Review of a minibinder against methylated-DNA-(protein)-cysteine S-methyltransferase

This site asks a binder to handle mixed chemistry: basic side chains, aromatic rings and loops with exposed polar groups, which are costly to bury without a partner. The target is the methylated-DNA-(protein)-cysteine S-methyltransferase of Candidatus Koribacter versatilis, and the binder is a helical protein of 88 residues.

Target sequence: MRYATHVPKTDKNLFKEFLAQIRRIPRGKVATYGDVAYAAGYPGYARQVAWALHGGGGSVPWQRVVGSEGKILLTGEHGFEQRMRLQGEGVSFIGLRVDMKTHHFSFFGKKKPAKKKSAAKKR

Starting binder: MSEKEIQKRLIKALKEVIEMLYEEGSIDEEDKEDELDIADEDDFKNGSVDDIVQKINFIIGGISEDSDLPDELMEKAYKKFNKVLEEQ

Computed backbone of the complex, before any changes:
């Protein structure tokens, strides 16, 4: 049940916030539609992230936005571009899904989860 | 066949997938109506085949995330789109 699925009034600023979060995903990393929505302050708005990409995704690294659990959405010949772009960035796959353990980007703690030498276990 | 015909068939397939997701209980009626409205937008319908495919990926991806769609249902949806694209 998702009562928070309504876009607040076709707000151009809402979509700009989603696109801004997508620009933060570094090369070689991915995030889900829900991750982007949450990072923008709109949990439960994954569909609206998709709408923002529909309307203006050409200027952002759209290939780094993936489905739940790392799913690449169209497979076979026509879904090939997203996978190819990600593989060119060094992203690895487990079947039809991105290896999220390795490539998932956290919007929070921008250097802490990945940078705090997350390697806390490596010390 | 023609680019315009492929575009129309992709939009039709998208609407059919949206209805299927509603009938399976994956999205509610309000969500269904919202996505059908997006599928009817002139900018969507008048895009190139590549533009429409990319936008379908975005739409289904957002629904999949919000509704946690099982792989089987996702594969069923993709068969509909791929069938259109393979019949060019």
């Amino acid at each position: 049940m998702r009562y928070a699925t309504h876009v607040p009034k076709t707000d151009k600023n809402l979509f700009k916030e989603f696109l801004a979060q997508i620009r933060r995903i570094p090369r070689g990393k991915v995030a889900t539609y829900g991750d982007v929505a949450y990072a923008a302050g709109y949990p439960g708005y994954a569909r609206q992230v998709a709408w923002a990409l529909h309307g203006g995704g050409g200027s952002v690294p759209w290939q780094r936005v993936v489905g739940s659990e790392g799913k690449i959405l169209l497979t076979g010949e026509h879904g090939f571009e997203q996978r190819m772009r990600l593989q060119g960035e060094g992203v690895s796959f487990i079947g039809l899904r991105v290896d999220m353990k390795t490539h998932h980007f956290s919007f929070f703690g921008k250097k802490k989860p990945a940078k705090k030498k997350s390697a806390a276990k490596k010390r | 066949m023609s680019e315009k015909e492929i575009q129309k068939r992709l939009i039709k397939a998208l609407k059919e997938v949206i209805e299927m997701l509603y009938e399976e209980g994956s999205i509610d009626e309000e969500d269904k109506e919202d996505e059908l409205d997006i599928a009817d937008e002139d900018d969507f319908k008048n895009g190139s085949v590549d533009d429409i495919v990319q936008k379908i990926n975005f739409i289904i991806g957002g629904i999949s995330e919000d509704s946690d769609l099982p792989d089987e249902l996702m594969e069923k949806a993709y068969k509909k789109f791929n069938k259109v694209l393979e019949e060019q």

All structures and binding effects here are computed, not measured. Each mutant is made from and compared with the current lead, initially the starting binder, and every replacement is in the binder.

1. I38G+I63Q replaces Ile38 in helix 2, which rests on target Trp51, and Ile63 in helix 3, which lies against target Arg47. The pair is predicted to diminish binding. No reliable complex emerges; lost nonpolar contact or a helix loosened by glycine could be responsible.

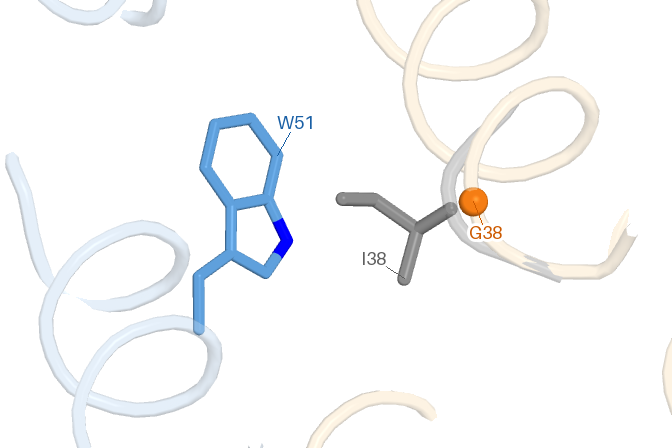
I38G near target Trp51, overlaid on the earlier pose, with the old side chain gray, the new residue orange and the target's residues blue. Dashes in these pictures mark polar contacts in a single prediction; the discussion ignores those that don't recur across predictions.

2. E35D shortens Glu35 in helix 2, which forms a salt bridge with target Arg47 and a hydrogen bond with target Trp51. Predicted binding is essentially unchanged, so the lead stays. Asp35 keeps the bridge but leaves Trp51, while binder Asp66 replaces binder Asp34 as a charge partner of Arg47, perhaps an even trade.

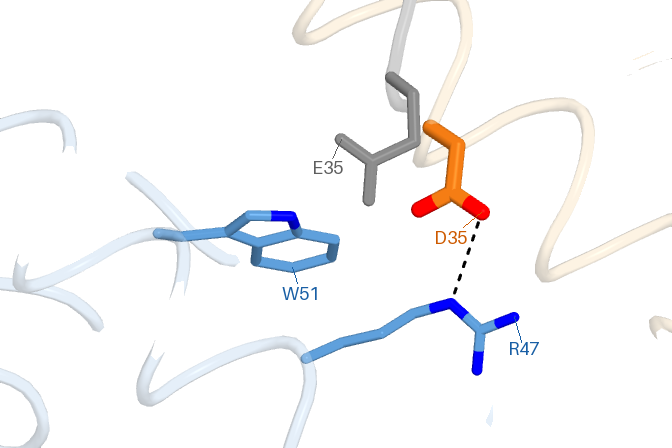
E35D beside target Arg47 and Trp51.

3. E35D+F81V repeats that shortening and trims Phe81 in helix 4, which contacts target Leu74. The prediction is again about level, and neither replacement is kept. Asp35 bridges to target Arg47, Val81 has no steady partner, and the binder shifts. New helix 3 contacts with target Gly67, Leu74 and His78 may offset the losses.

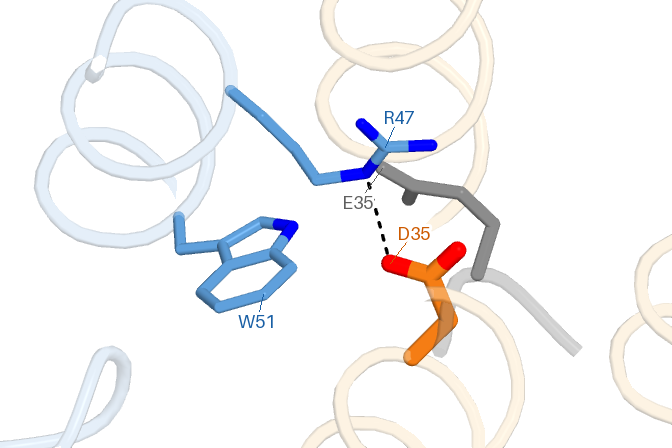
E35D in the double mutant, with target Arg47 and Trp51.

4. P70L+N82E changes a loop proline with no steady target contact and Asn82 in helix 4, which grazes target Thr75. This mutant is predicted to diminish binding and is dropped. Its placement is uncertain, so contacts offer no explanation.

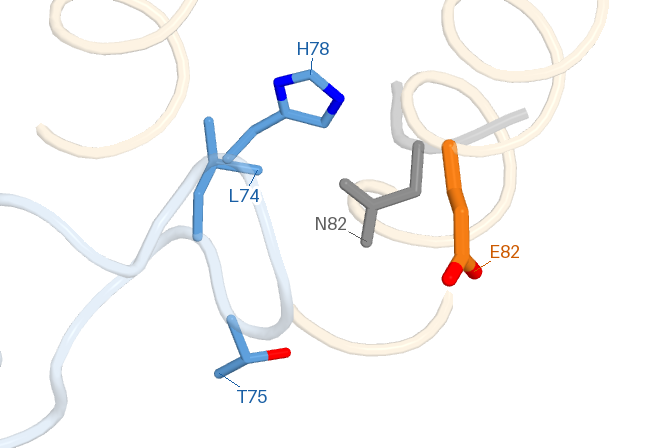
N82E overlaid on the earlier pose, near target Leu74, Thr75 and His78.

5. D31E lengthens Asp31 in helix 2, which holds target Arg47 through a salt bridge and a backbone hydrogen bond. It is predicted to boost binding and becomes the current lead. Glu31 keeps the bridge without the backbone bond, and binder Asp66 gains a bridge to the same arginine. The extra reach may let the acids surround it more comfortably.

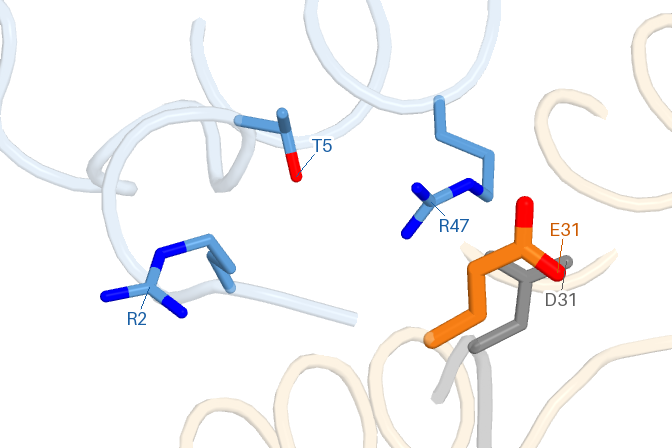
D31E with target Arg2, Thr5 and Arg47.

6. E65W+Y78L replaces Glu65 in helix 3, hydrogen-bonded to target Thr32 and the Gly34 backbone, and Tyr78 in helix 4, which leans on target Leu73. The combination is predicted to diminish binding and is set aside. No dependable pose results, plausibly because tryptophan cannot accept the carboxylate's hydrogen bonds, though Y78L may contribute.

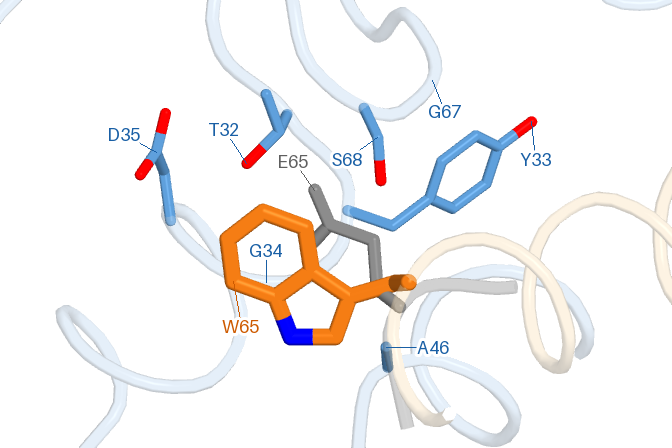
E65W among target Thr32, Tyr33, Gly34 and Ser68.

7. I59D+D66E alters two helix 3 residues: Ile59, which just brushes target Ala50, and Asp66, which engages the charge of target Arg47 and the backbone of Ala46 and Arg47. Together they are predicted to boost binding greatly, and both are carried forward. Asp59 hydrogen-bonds to target His54, Glu66 retains both links to Arg47, and binder Asn57 gains a hydrogen bond to target Thr75. These probably outweigh contacts lost by binder Glu41, Phe81 and Asn82, but neither replacement can be credited alone.

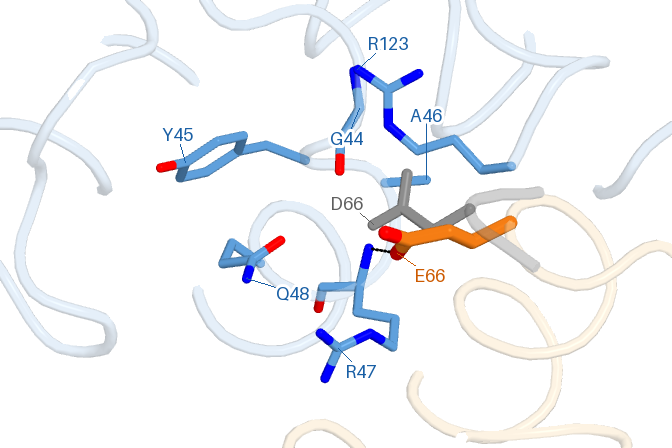
D66E with target Tyr45, Ala46, Arg47 and Gln48.

8. K55Q+E65R changes Lys55 in helix 3, which lies against target His54, and Glu65, which bonds to target Thr32 and the backbone of Tyr33 and Gly34. The mutant is predicted to diminish binding sharply, leaving the lead in place. It cannot be positioned reliably. Arginine likely suits those backbone amides poorly, although K55Q is not tested separately.

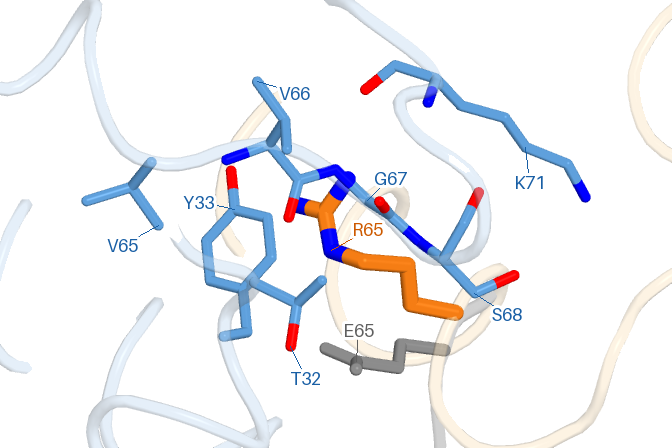
E65R overlaid on the earlier pose, near target Thr32, Tyr33 and Ser68.

9. Q54N shortens Gln54 in helix 3, which contacts target His78. It is predicted to diminish binding greatly and is not kept. No trustworthy pose remains; perhaps the shorter amide cannot reach the histidine.

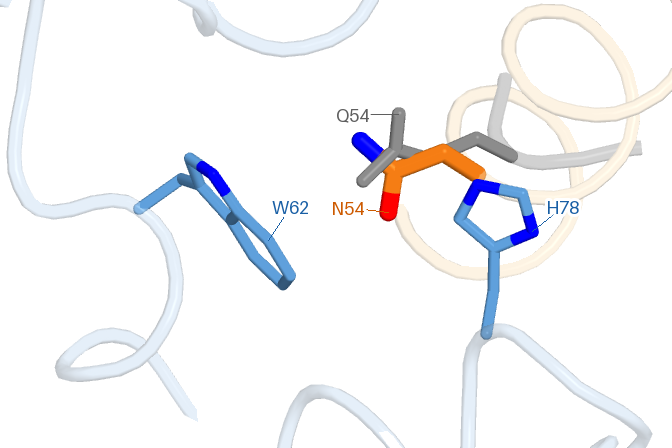
Q54N with target Trp62 and His78.

10. F58L replaces Phe58 in helix 3, whose ring sits against target Ala50, Leu53 and Trp62. Binding is predicted to diminish steeply, so the lead keeps phenylalanine. The bound arrangement is unresolved, and leucine may underfill the patch in this background.

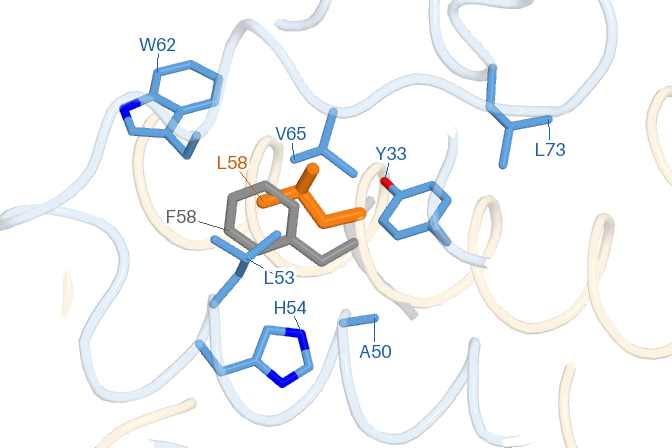
F58L near target Ala50, Leu53, His54 and Trp62.

11. N57Y replaces Asn57 in helix 3, which touches target Leu73 and hydrogen-bonds to the backbone and side chain of target Thr75. This is predicted to diminish binding severely and is discarded. No convincing complex forms, possibly because the bulky ring cannot reproduce an amide's paired bonds.

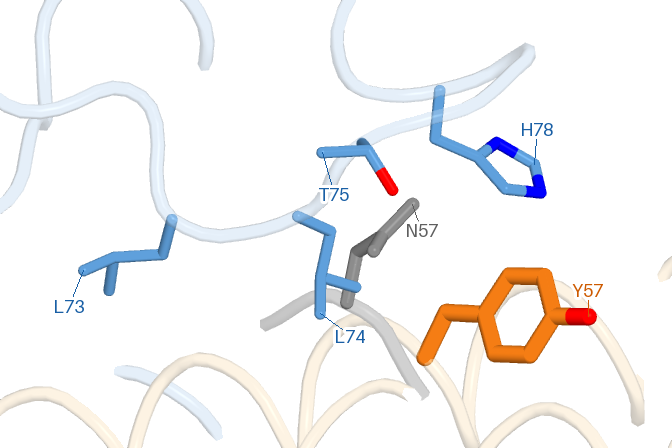
N57Y beside target Leu73, Leu74, Thr75 and His78.

12. F44L+E65D changes loop residue Phe44, which touches target His54, and shortens Glu65, bonded to target Thr32, Tyr33 and Gly34. Predicted binding holds about steady, and the lead stands. Leu44 loses its contact, while Asp65 keeps the backbone bonds to Tyr33 and Gly34, suggesting that the carboxylate matters more than its reach.

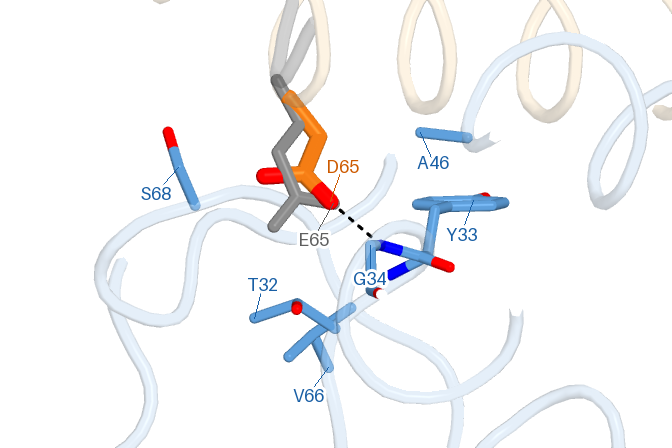
E65D with target Thr32, Tyr33, Gly34 and Ser68.

13. E31L+F58A replaces Glu31, lying along target Arg47, and Phe58, seated on target Ala50, Leu53 and Trp62. The pair is predicted to diminish binding greatly and is dropped. Its pose is uncertain; losing an acid near the arginine, vacating the nonpolar patch, or both could explain this.

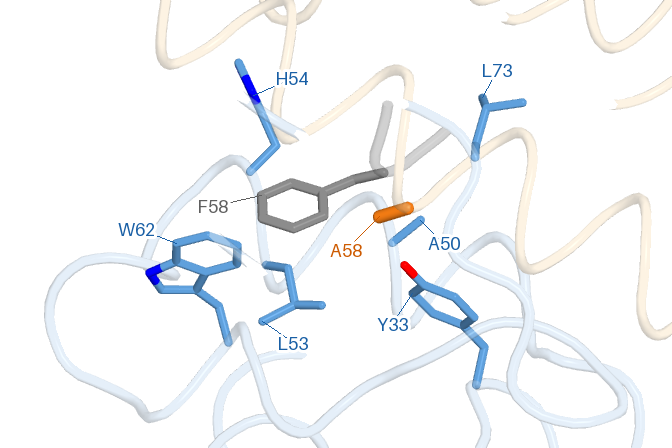
F58A near target Ala50, Leu53 and Trp62.

14. E35D shortens Glu35, which in the current lead bridges to target Arg47 and hydrogen-bonds to target Trp51. This time it is predicted to boost binding and is adopted. Asp35 leaves Trp51 and lies against Arg47, keeping its salt bridge, while binder Glu31 regains one. The contrast with mutant 2 suggests that the benefit depends on replacements acquired since.

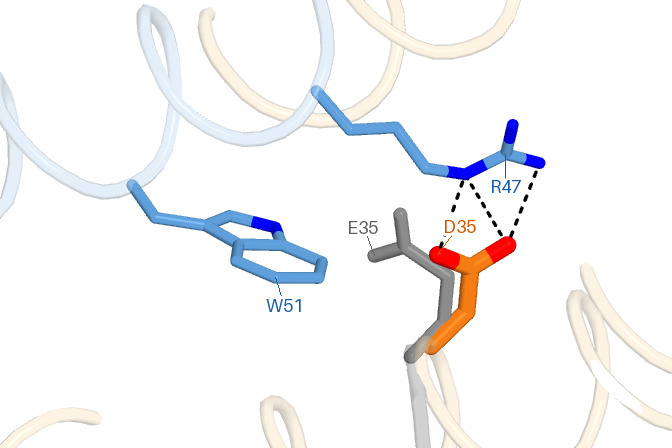
E35D alongside target Arg47 and Trp51.

15. N57Q+F58L lengthens the amide bonded to target Thr75 and removes the ring resting on target Ala50, Leu53 and Trp62. The mutant is predicted to boost binding and becomes the current lead. Gln57 preserves the Thr75 bonds and touches target Leu74, Leu58 meets target Tyr33, Leu53, His54 and Leu74, and binder Glu65 switches its hydrogen bonding from target Thr32 to Ser68. Since F58L alone fares badly in mutant 10, Gln57 may allow a seating that suits leucine, though Asp35 is also new since then.

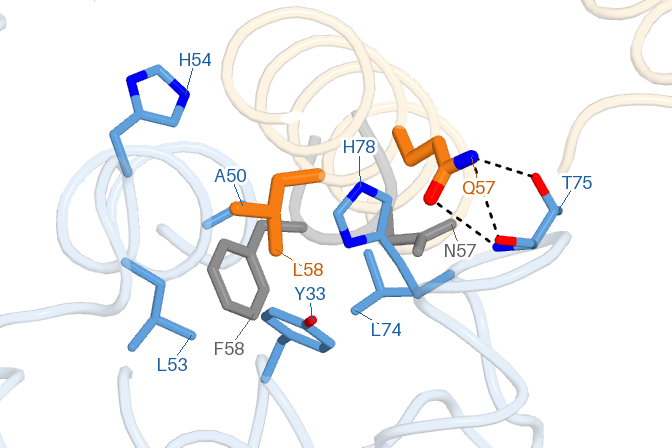
N57Q+F58L with target Tyr33, Leu53, His54, Leu74 and Thr75.

16. D37E+S67G changes Asp37 in helix 2 and Ser67 in helix 3, neither in steady contact with the target. Binding is predicted to diminish sharply, and the lead is retained. No reliable pose is found and the contacts do not explain why, though glycine might fray helix 3 beside binder Glu65 and Glu66.

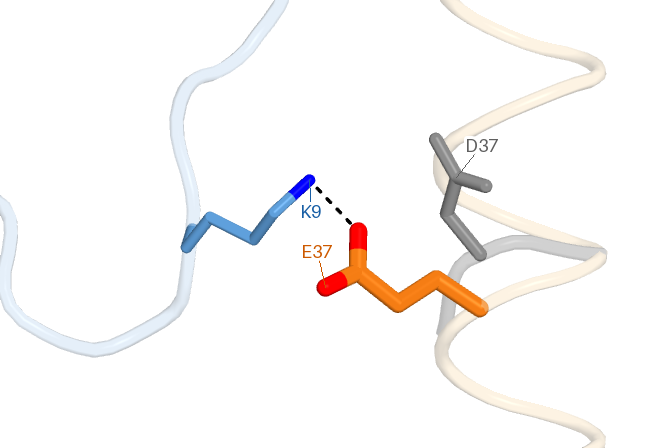
D37E near target Lys9.

17. D50S replaces Asp50 in helix 3, whose backbone hydrogen-bonds to target His78. Predicted binding is little changed, so aspartate stays. Ser50 keeps that bond and adds others to target Glu77 and His78, which may merely replace bonds to water.

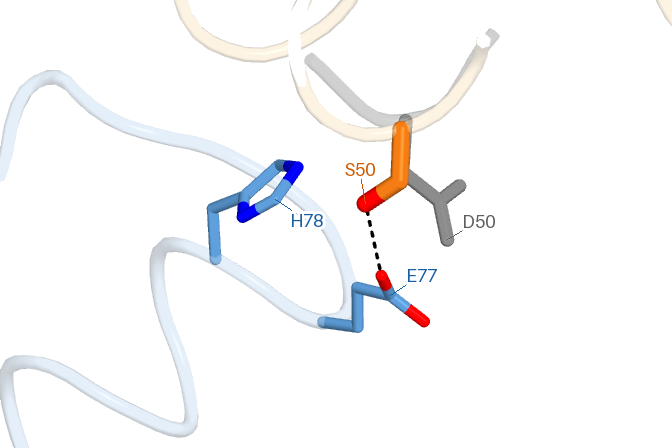
D50S with target Glu77 and His78.

The best design is mutant 15, carrying D31E+E35D+N57Q+F58L+I59D+D66E. Together these are predicted to boost binding greatly over the start, with a confidently modelled interface.

Final sequence: MSEKEIQKRLIKALKEVIEMLYEEGSIDEEEKEDDLDIADEDDFKNGSVDDIVQKIQLDIGGISEESDLPDELMEKAYKKFNKVLEEQ

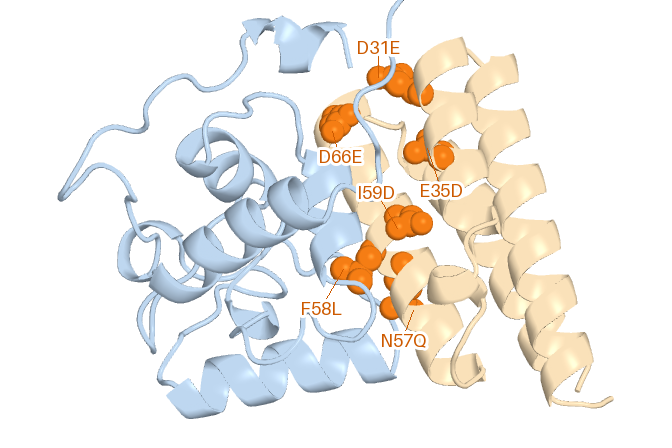
The final complex, with the target pale blue, the binder pale orange and side chains that differ from the start as orange spheres.

The predictions favor a binder that surrounds target Arg47 with acids of matched lengths, here Glu31, Asp35 and Glu66, with binder Ile63 against that arginine and binder Ile38 on target Trp51. Helix 3 carries most of the remaining interface. There they favor Gln54 against target His78, an amide at 57 bonded to target Thr75, and a sizeable nonpolar residue at 58 against target Leu53: phenylalanine beside Asn57 or, better in the later background, leucine beside Gln57. Binder Asp59 offers target His54 a polar partner, and either acid at binder position 65 appears acceptable.

The predictions disfavor shortening binder Gln54 or placing tyrosine at 57. On the weaker evidence of paired replacements, they also discourage tryptophan or arginine at 65, alanine at 58, leucine at 31 and glycine in the interface helices. Their preferences at 35 and 58 change with the rest of the binder, so side chain size is best judged in combination.